# Substitutions in a nanobody against an HTH lysR-type domain-containing protein

The target is an HTH lysR-type domain-containing protein from Chloroflexota.

Target sequence: MELRQLISFYHVARLRSVSKAARTLELGQPTVTTHLRKLEDEFDIVLFDRIKRPIQLTSEGSTLLELVTPVIQAVDTLKNPKRTTASAEDHS

Starting nanobody, numbered sequentially along the chain: EVQLQASGGGLVQAGGSLRLSCAASRSISNVVNMGWYRQAPGKQRELVASIFSSGSTYYPDSVKGRFAISRDNAENTVYLQMNSLKPEDTAVYYCNTLVPGRGFFWGQGTQVTVSS

Folding the sequences together gives this model.
């Protein structure tokens, strides 16, 4: 499990789009798709319902997102080390 | 395969306390995470506490300072201590575990009702 895989998952889940997540992360779409697949393989879960549009989290995907969100928010705090104020939280 | 049995729910007045238990059918010492979730009628299920194999814990702001998760590996049991309960804590509470290479396993729910 790699942090970049969790970051890709988080952005795809929030933006409901692989292409928007890839653009936001300055990555190719194939790279983002590979990150999701590797994460799914590690835990033997399915993160997104591939039939519905826009893409939607599965039940397992939603559960994992709840565990991942605090990790990503902590990383964002480190990348944006402006005082630990409400304004820092507003930037996420 | 892990089977989980949640218990300890009930009716309690606002400001009261309850302790939930989640007994596992197998050792929990090697799981990635154990968690407590709740679902109120008409709402999505939400995480209320989790504990990682490292012992690190997480709580959302809605319960932080009121709820405490702990685990007893010798008894294969995870606990949720709930203090200062509020009517909005009324829900069915579920425990789960994330097992490496196997995914999530869920227990049956236990009802918690907080009257005011």
């Amino acid at each position: 499990m790699e942090l970049r895989q969790l970051i890709s998952f988080y952005h795809v889940a929030r933006l409901r789009s692989v292409s928007k997540a890839a653009r936001t992360l300055e990555l190719g779409q194939p790279t983002v798709t590979t990150h999701l697949r590797k994460l799914e393989d590690e835990f033997d879960i399915v993160l997104f319902d591939r039939i519905k549009r826009p893409i939607q989290l599965t039940s397992e995907g939603s559960t994992l997102l709840e565990l991942v969100t605090p990790v990503i928010q902590a990383v964002d705090t480190l990348k944006n080390p402006k005082r630990t104020t409400a304004s820092a939280e507003d930037h996420s | 395969e892990v089977q989980l049995q949640a218990s300890g729910g009930g009716l309690v007045q606002a400001g009261g306390s309850l302790r939930l238990s989640c007994a596992a059918s197998r050792s929990i010492s090697n799981v990635v995470n154990m968690g407590w979730y709740r679902q109120a009628p008409g709402k999505q299920r939400e995480l209320v506490a989790s504990i990682f194999s490292s012992g690190s814990t997480y709580y959302p702001d809605s319960v932080k300072g009121r709820f405490a998760i702990s685990r007893d590996n010798a008894e294969n049991t995870v606990y949720l201590q709930m203090n200062s309960l509020k009517p909005e804590d009324t829900a069915v509470y579920y425990c789960n575990t994330l097992v490496p290479g196997r995914g999530f396993f869920w227990g049956q729910g236990t009802q918690v009702t907080v009257s005011s």

Every structure here is predicted, and every effect on binding is judged from computed interface scores rather than measured.

## L98F/G101P

The CDR3 mutant L98F/G101P is far inferior to the starting design by the score. Originally, binder Leu98 rests against target Phe43, and binder Gly101 forms a main-chain hydrogen bond with target Glu42. The mutant cannot be placed reliably. Proline may distort that backbone pairing, or the new ring may crowd Phe43. The starting sequence remains the working design.

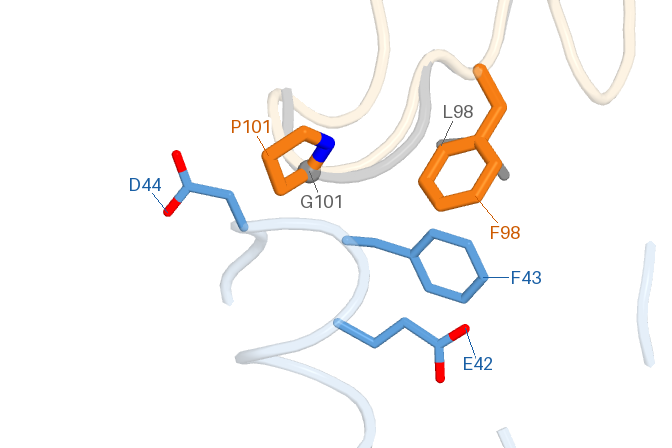
L98F/G101P overlaid on the earlier pose, with old side chains gray, new ones orange, and target Glu42, Phe43 and Asp44 blue. The close-ups each come from a single predicted structure, whose polar contacts are dashed; a bond that most other predictions lack is treated as absent in the text.

## Y58G

With Y58G in CDR2, predicted affinity decreases. Binder Tyr58 lies against target Pro70, a favorable pairing of rings, whereas glycine keeps no lasting contact. The hydrogen bond from binder Arg45 to target Ser59 also disappears. Tyrosine stays.

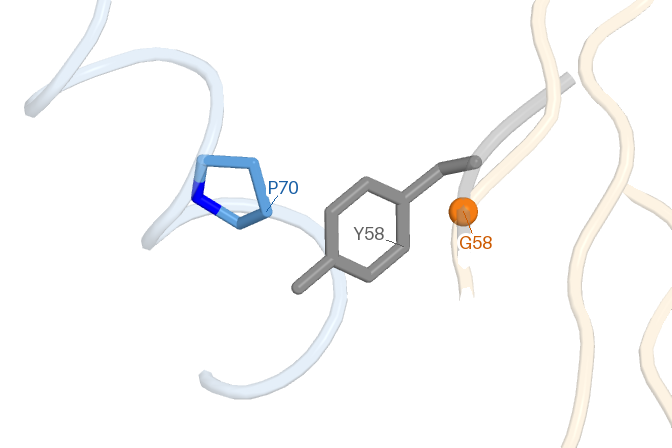
Y58G beside target Pro70.

## R102N

R102N in CDR3 leaves the score essentially unchanged and is not adopted. Arginine and asparagine both merely graze target Phe43 and Asp44. Binder Arg45 again loses its bond to target Ser59, now without evident cost, which suggests that this bond matters little.

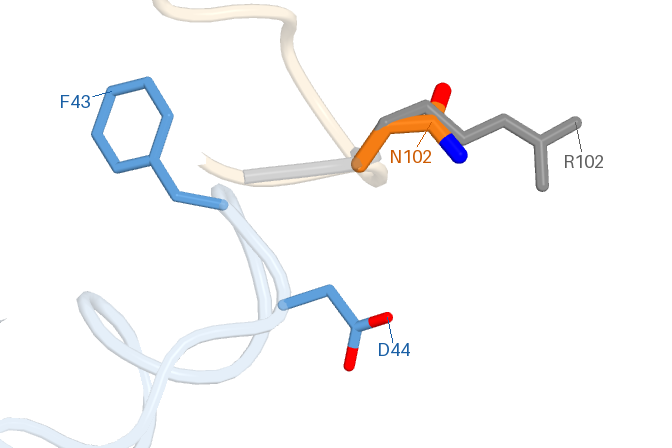
R102N near target Phe43 and Asp44.

## N33Y/V99I

The modelled interface deteriorates with N33Y/V99I, and the pair is dropped. In CDR1, Tyr33 contacts target Leu67 as asparagine does. In CDR3, Ile99 brushes target Phe43, where valine has no stable contact. Binder Val32 also gains packing against Phe43, while binder Arg45 loses its bond to target Ser59. These contacts do not readily explain the decline.

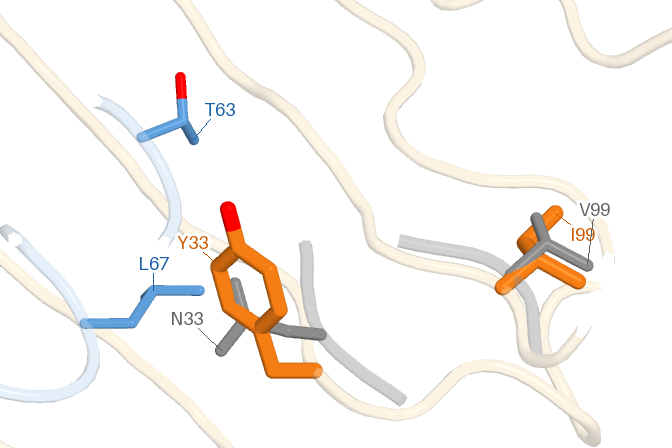
N33Y/V99I with target Thr63 and Leu67.

## L98W/P100N/G101F/F104H

Predicted affinity decreases sharply with L98W/P100N/G101F/F104H. In the working design's CDR3, Leu98 meets target Phe43, Pro100 skims target Glu42, and Gly101 pairs with the Glu42 backbone. Binder Phe104 nestles among target Ile45, Glu60, Thr63, Leu64 and Leu67. The mutant has no dependable binding arrangement and is discarded. Added bulk or a more polar ring at 104 could be responsible, but the effects cannot be separated.

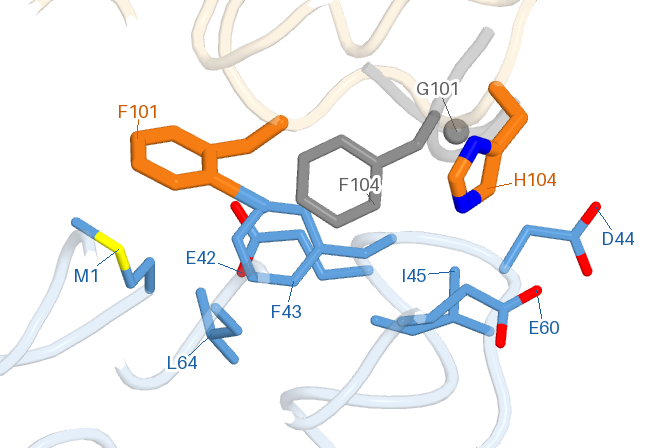
F104H and G101F with target Met1, Glu42, Phe43, Asp44, Ile45, Glu60 and Leu64.

## N33Y

On its own, N33Y is far inferior by the score and is set aside. Binder Asn33 sits against target Leu67, but with tyrosine the nanobody's placement becomes uncertain. The ring may be too large here. Since N33Y/V99I suffers less, V99I appears to offset some of the damage.

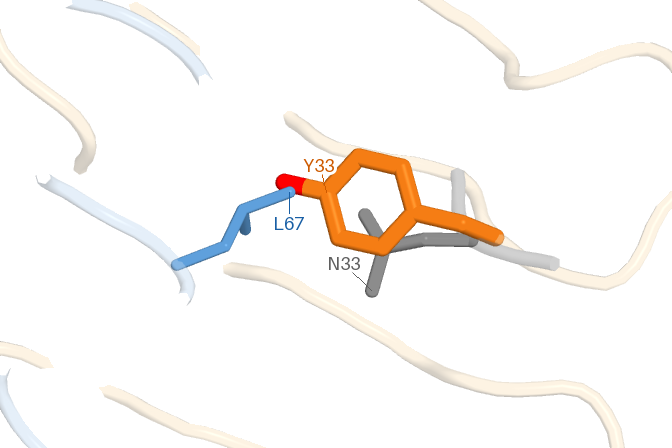
N33Y overlaid on the earlier pose beside target Leu67.

## F104Q

F104Q makes the modelled interface deteriorate severely. Binder Phe104 fills a largely nonpolar patch that includes target Ile45, Leu64 and Leu67, and with glutamine no convincing complex emerges. A flexible, polar amide is probably a poor replacement for a broad hydrophobic ring. Phenylalanine is retained.

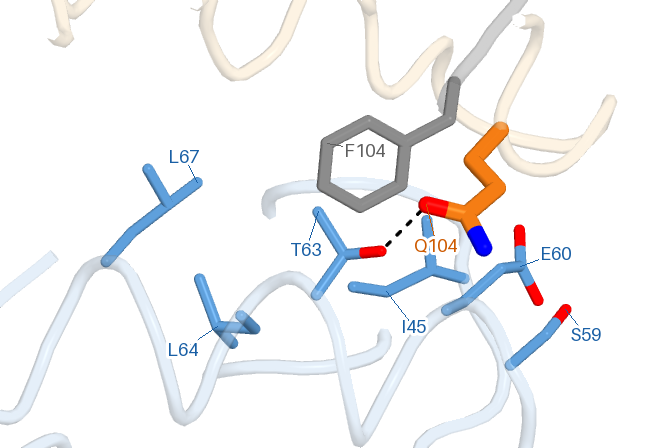
F104Q among target Ile45, Ser59, Glu60, Thr63, Leu64 and Leu67.

## N33V/S54G

Predicted affinity increases with N33V/S54G, which becomes the working design. Binder Val33 keeps the contact with target Leu67, while CDR2 position 54 has no persistent contact before or after. Binder Val32 and Pro100 now settle against target Phe43, although binder Tyr37 and Arg45 lose their respective contacts with target Thr63 and Ser59. Compact, nonpolar valine plausibly suits a leucine neighbor better than asparagine does, but S54G may also contribute.

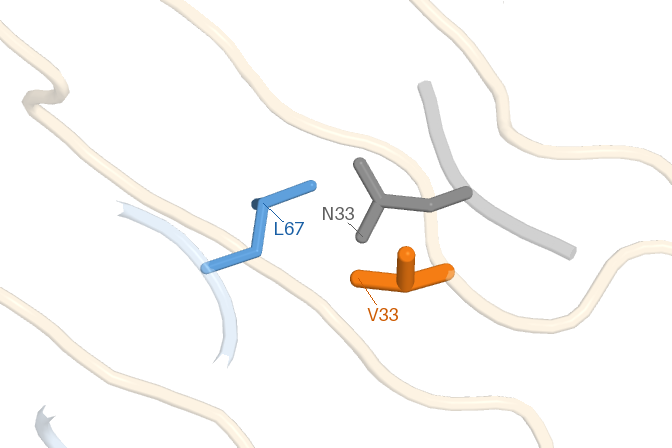
N33V beside target Leu67.

## P100R/F104L

By the score, P100R/F104L is far inferior to the new working design, and it is not kept. Beforehand, binder Pro100 touches target Phe43, and binder Phe104 lies against target Glu60, Thr63, Leu64 and Leu67. Afterwards, the prediction offers no trustworthy placement. Leucine may be too small to replace the ring, though neither substitution is tested alone.

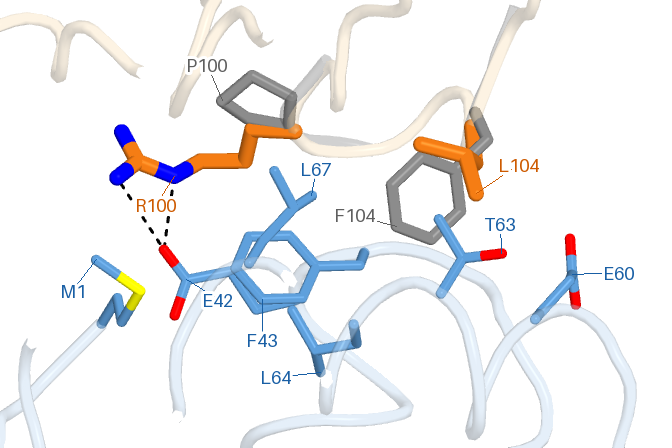
P100R/F104L with target Glu42, Phe43, Glu60, Thr63, Leu64 and Leu67.

## V33I/F52V/V99L/G101H

A large decrease in predicted affinity follows V33I/F52V/V99L/G101H, so the working design stands. Binder Ile33 still meets target Leu67, and binder Leu99, like valine, only grazes target Phe43. Binder His101 preserves the main-chain bond with target Glu42 and adds packing and further hydrogen bonding there. In CDR2, however, shrinking Phe52 to valine removes its contact with target Val71. That loss may dominate, or histidine may strain a loop suited to glycine. Extra contacts do not guarantee a gain.

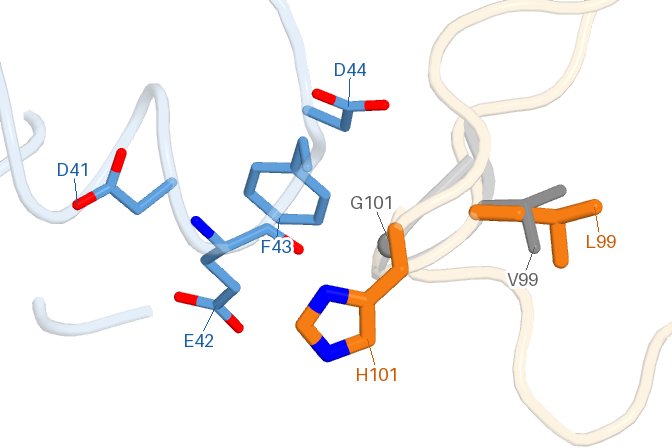
G101H and V99L near target Asp41, Glu42, Phe43 and Asp44.

## Y58D/F104Y

With Y58D/F104Y, the modelled interface deteriorates greatly, and neither substitution is kept. They alter the binder rings that cover target Pro70 and the target helix from Glu60 to Leu67, and the mutant's position is unresolved. Aspartate replaces an aromatic surface with a charge, while tyrosine at 104 may bury a hydroxyl without a partner. Either could be costly.

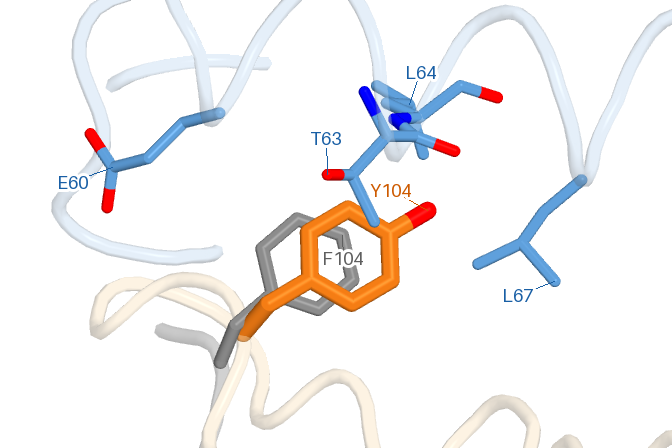
F104Y overlaid on the earlier pose with target Glu60, Thr63, Leu64 and Leu67.

## V32T/R102V

V32T/R102V is about level with the working design by the score and is not carried forward. In CDR1, threonine resembles valine in shape and maintains the packing against target Met1 and Phe43. Binder Arg102 has a main-chain bond with Phe43 in this working design, whereas Val102 only brushes target Phe43 and Asp44. Position 102 again seems tolerant.

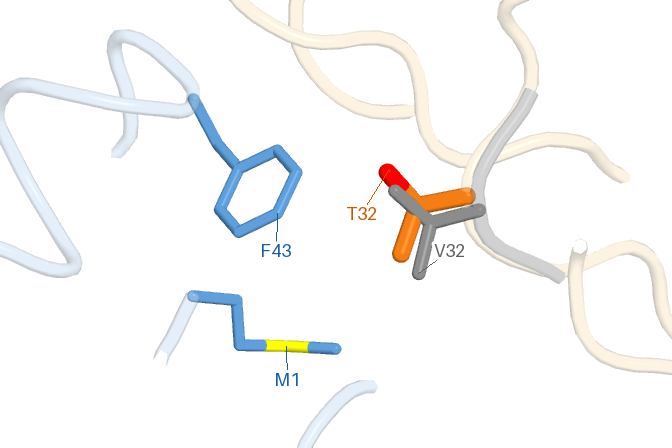
V32T beside target Met1 and Phe43.

## S29D/F52Y/G54S/P100R

The modelled interface improves with S29D/F52Y/G54S/P100R, making this the working design. Binder Tyr52 retains the contact with target Val71 and adds a hydrogen bond to the backbone of target Leu67. Binder Arg100 exchanges proline's contact with target Phe43 for packing and a salt bridge with target Glu42. Binder Tyr37 also regains target Thr63. Neither CDR1 position 29 nor position 54, now serine again, engages the target steadily before or after.

The new polar bonds are plausible causes, although no substitution is isolated. Because Arg100 is accommodated here, F104L becomes the likelier problem in P100R/F104L.

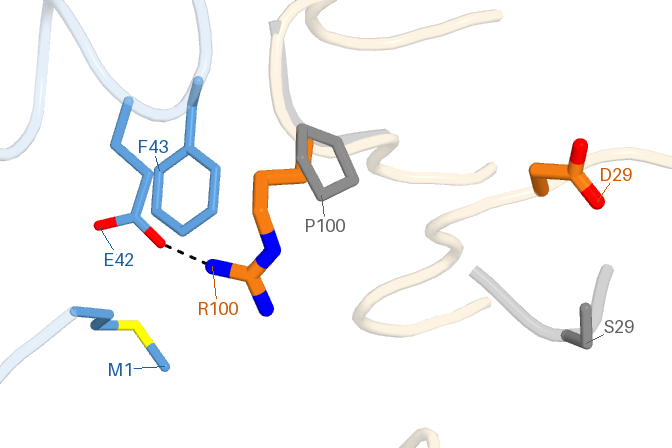
P100R and S29D with target Met1, Glu42 and Phe43.

## Y58N

Y58N is inferior by the score, so tyrosine stays. Binder Asn58 still reaches target Pro70, and binder Arg102 gains a main-chain bond with target Phe43. Together with Y58G, this suggests that touching the proline is not enough, and that a broad aromatic face serves better than a small amide.

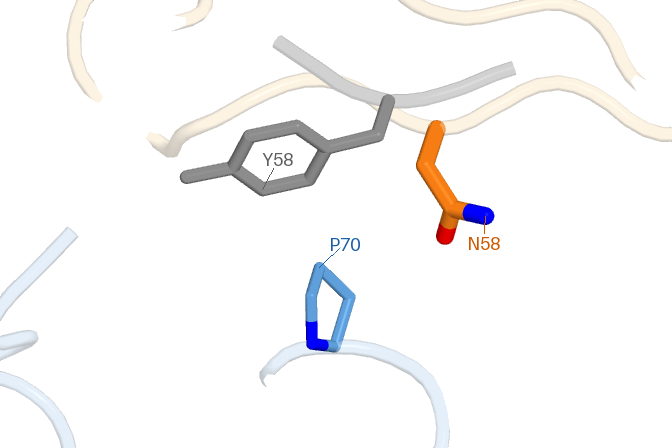
Y58N beside target Pro70.

## M34S

M34S in CDR1 increases predicted affinity and joins the working design. Neither methionine nor serine is in sustained contact with the target, so the contacts do not explain the gain. An indirect effect on neighboring binder Val32 and Val33 is possible.

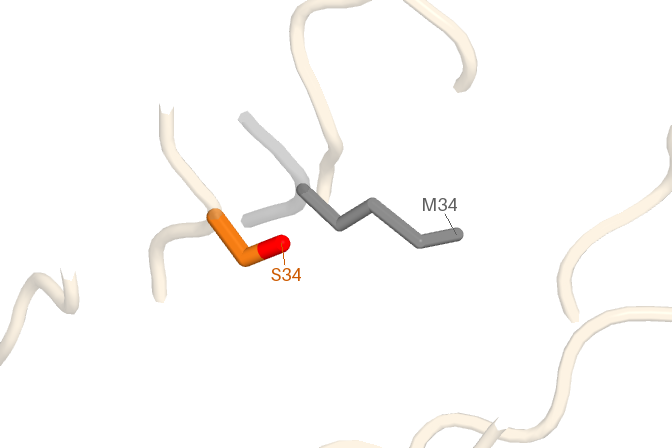
M34S, with no target residue near enough to be drawn.

## Y52L/G55Q/S56D/G103R

The mutant Y52L/G55Q/S56D/G103R is far inferior by the score and is discarded. In the working design, Tyr52 bonds to the backbone of target Leu67 and leans on target Val71, while CDR2 residues Gly55 and Ser56 have no regular target partner. Gly103 in CDR3 pairs with the backbone of target Phe43. The mutant yields no reliable complex. Losing the ring or crowding the paired backbones with arginine could account for this, but individual effects are unknown.

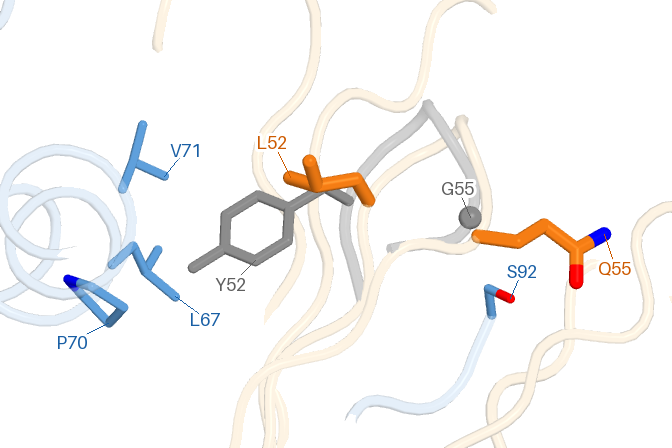
Y52L and G55Q overlaid on the earlier pose with target Leu67, Pro70, Val71 and Ser92.

## The resulting design: S29D/N33V/M34S/F52Y/P100R

The best design overall carries S29D/N33V/M34S/F52Y/P100R. It is far superior to the start by the score, and its interface is predicted with confidence.

Final sequence: EVQLQASGGGLVQAGGSLRLSCAASRSIDNVVVSGWYRQAPGKQRELVASIYSSGSTYYPDSVKGRFAISRDNAENTVYLQMNSLKPEDTAVYYCNTLVRGRGFFWGQGTQVTVSS

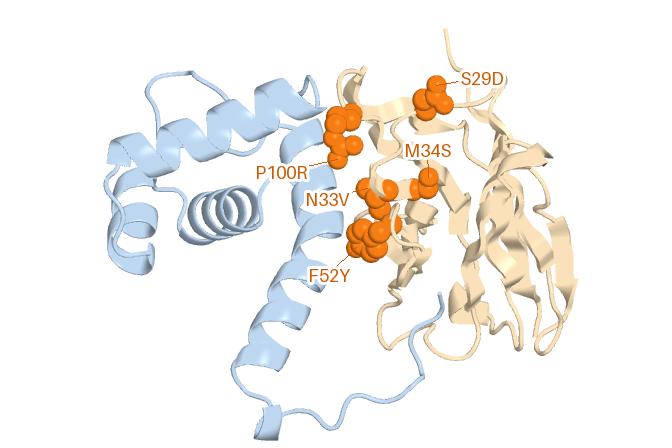
The whole final complex, with the target pale blue, the binder pale orange and side chains that differ from the start as orange spheres.

## What this target wants from a binder

Along the target helix from Glu60 to Val71, the predictions favor aromatic and compact nonpolar side chains. Binder Phe104 covers the patch around target Ile45, Leu64 and Leu67, and every mutant replacing it is far inferior by the score. Binder Tyr58 suits target Pro70, binder Tyr52 combines packing on target Val71 with a bond to the Leu67 backbone, and binder Val33 fits beside Leu67. Framework residues Tyr37, Arg45, Leu47 and Trp106 engage the target around Thr63 and Glu66, though no substitution tests them.

At target Glu42 and Phe43, the predictions favor backbone pairing through binder Gly101 and Gly103, with binder Val32 and Leu98 against the phenylalanine and Arg100 opposite the glutamate. Away from the contacts, serine is preferred to methionine at binder position 34, while position 102 appears to allow some variety.

The predictions argue against small replacements for binder Tyr58, tyrosine at 33 and glutamine at 104. With less certainty, because the evidence comes from combined substitutions, they also discourage other changes at 104, removing the ring at 52, enlarging Leu98, and replacing Gly101 or Gly103.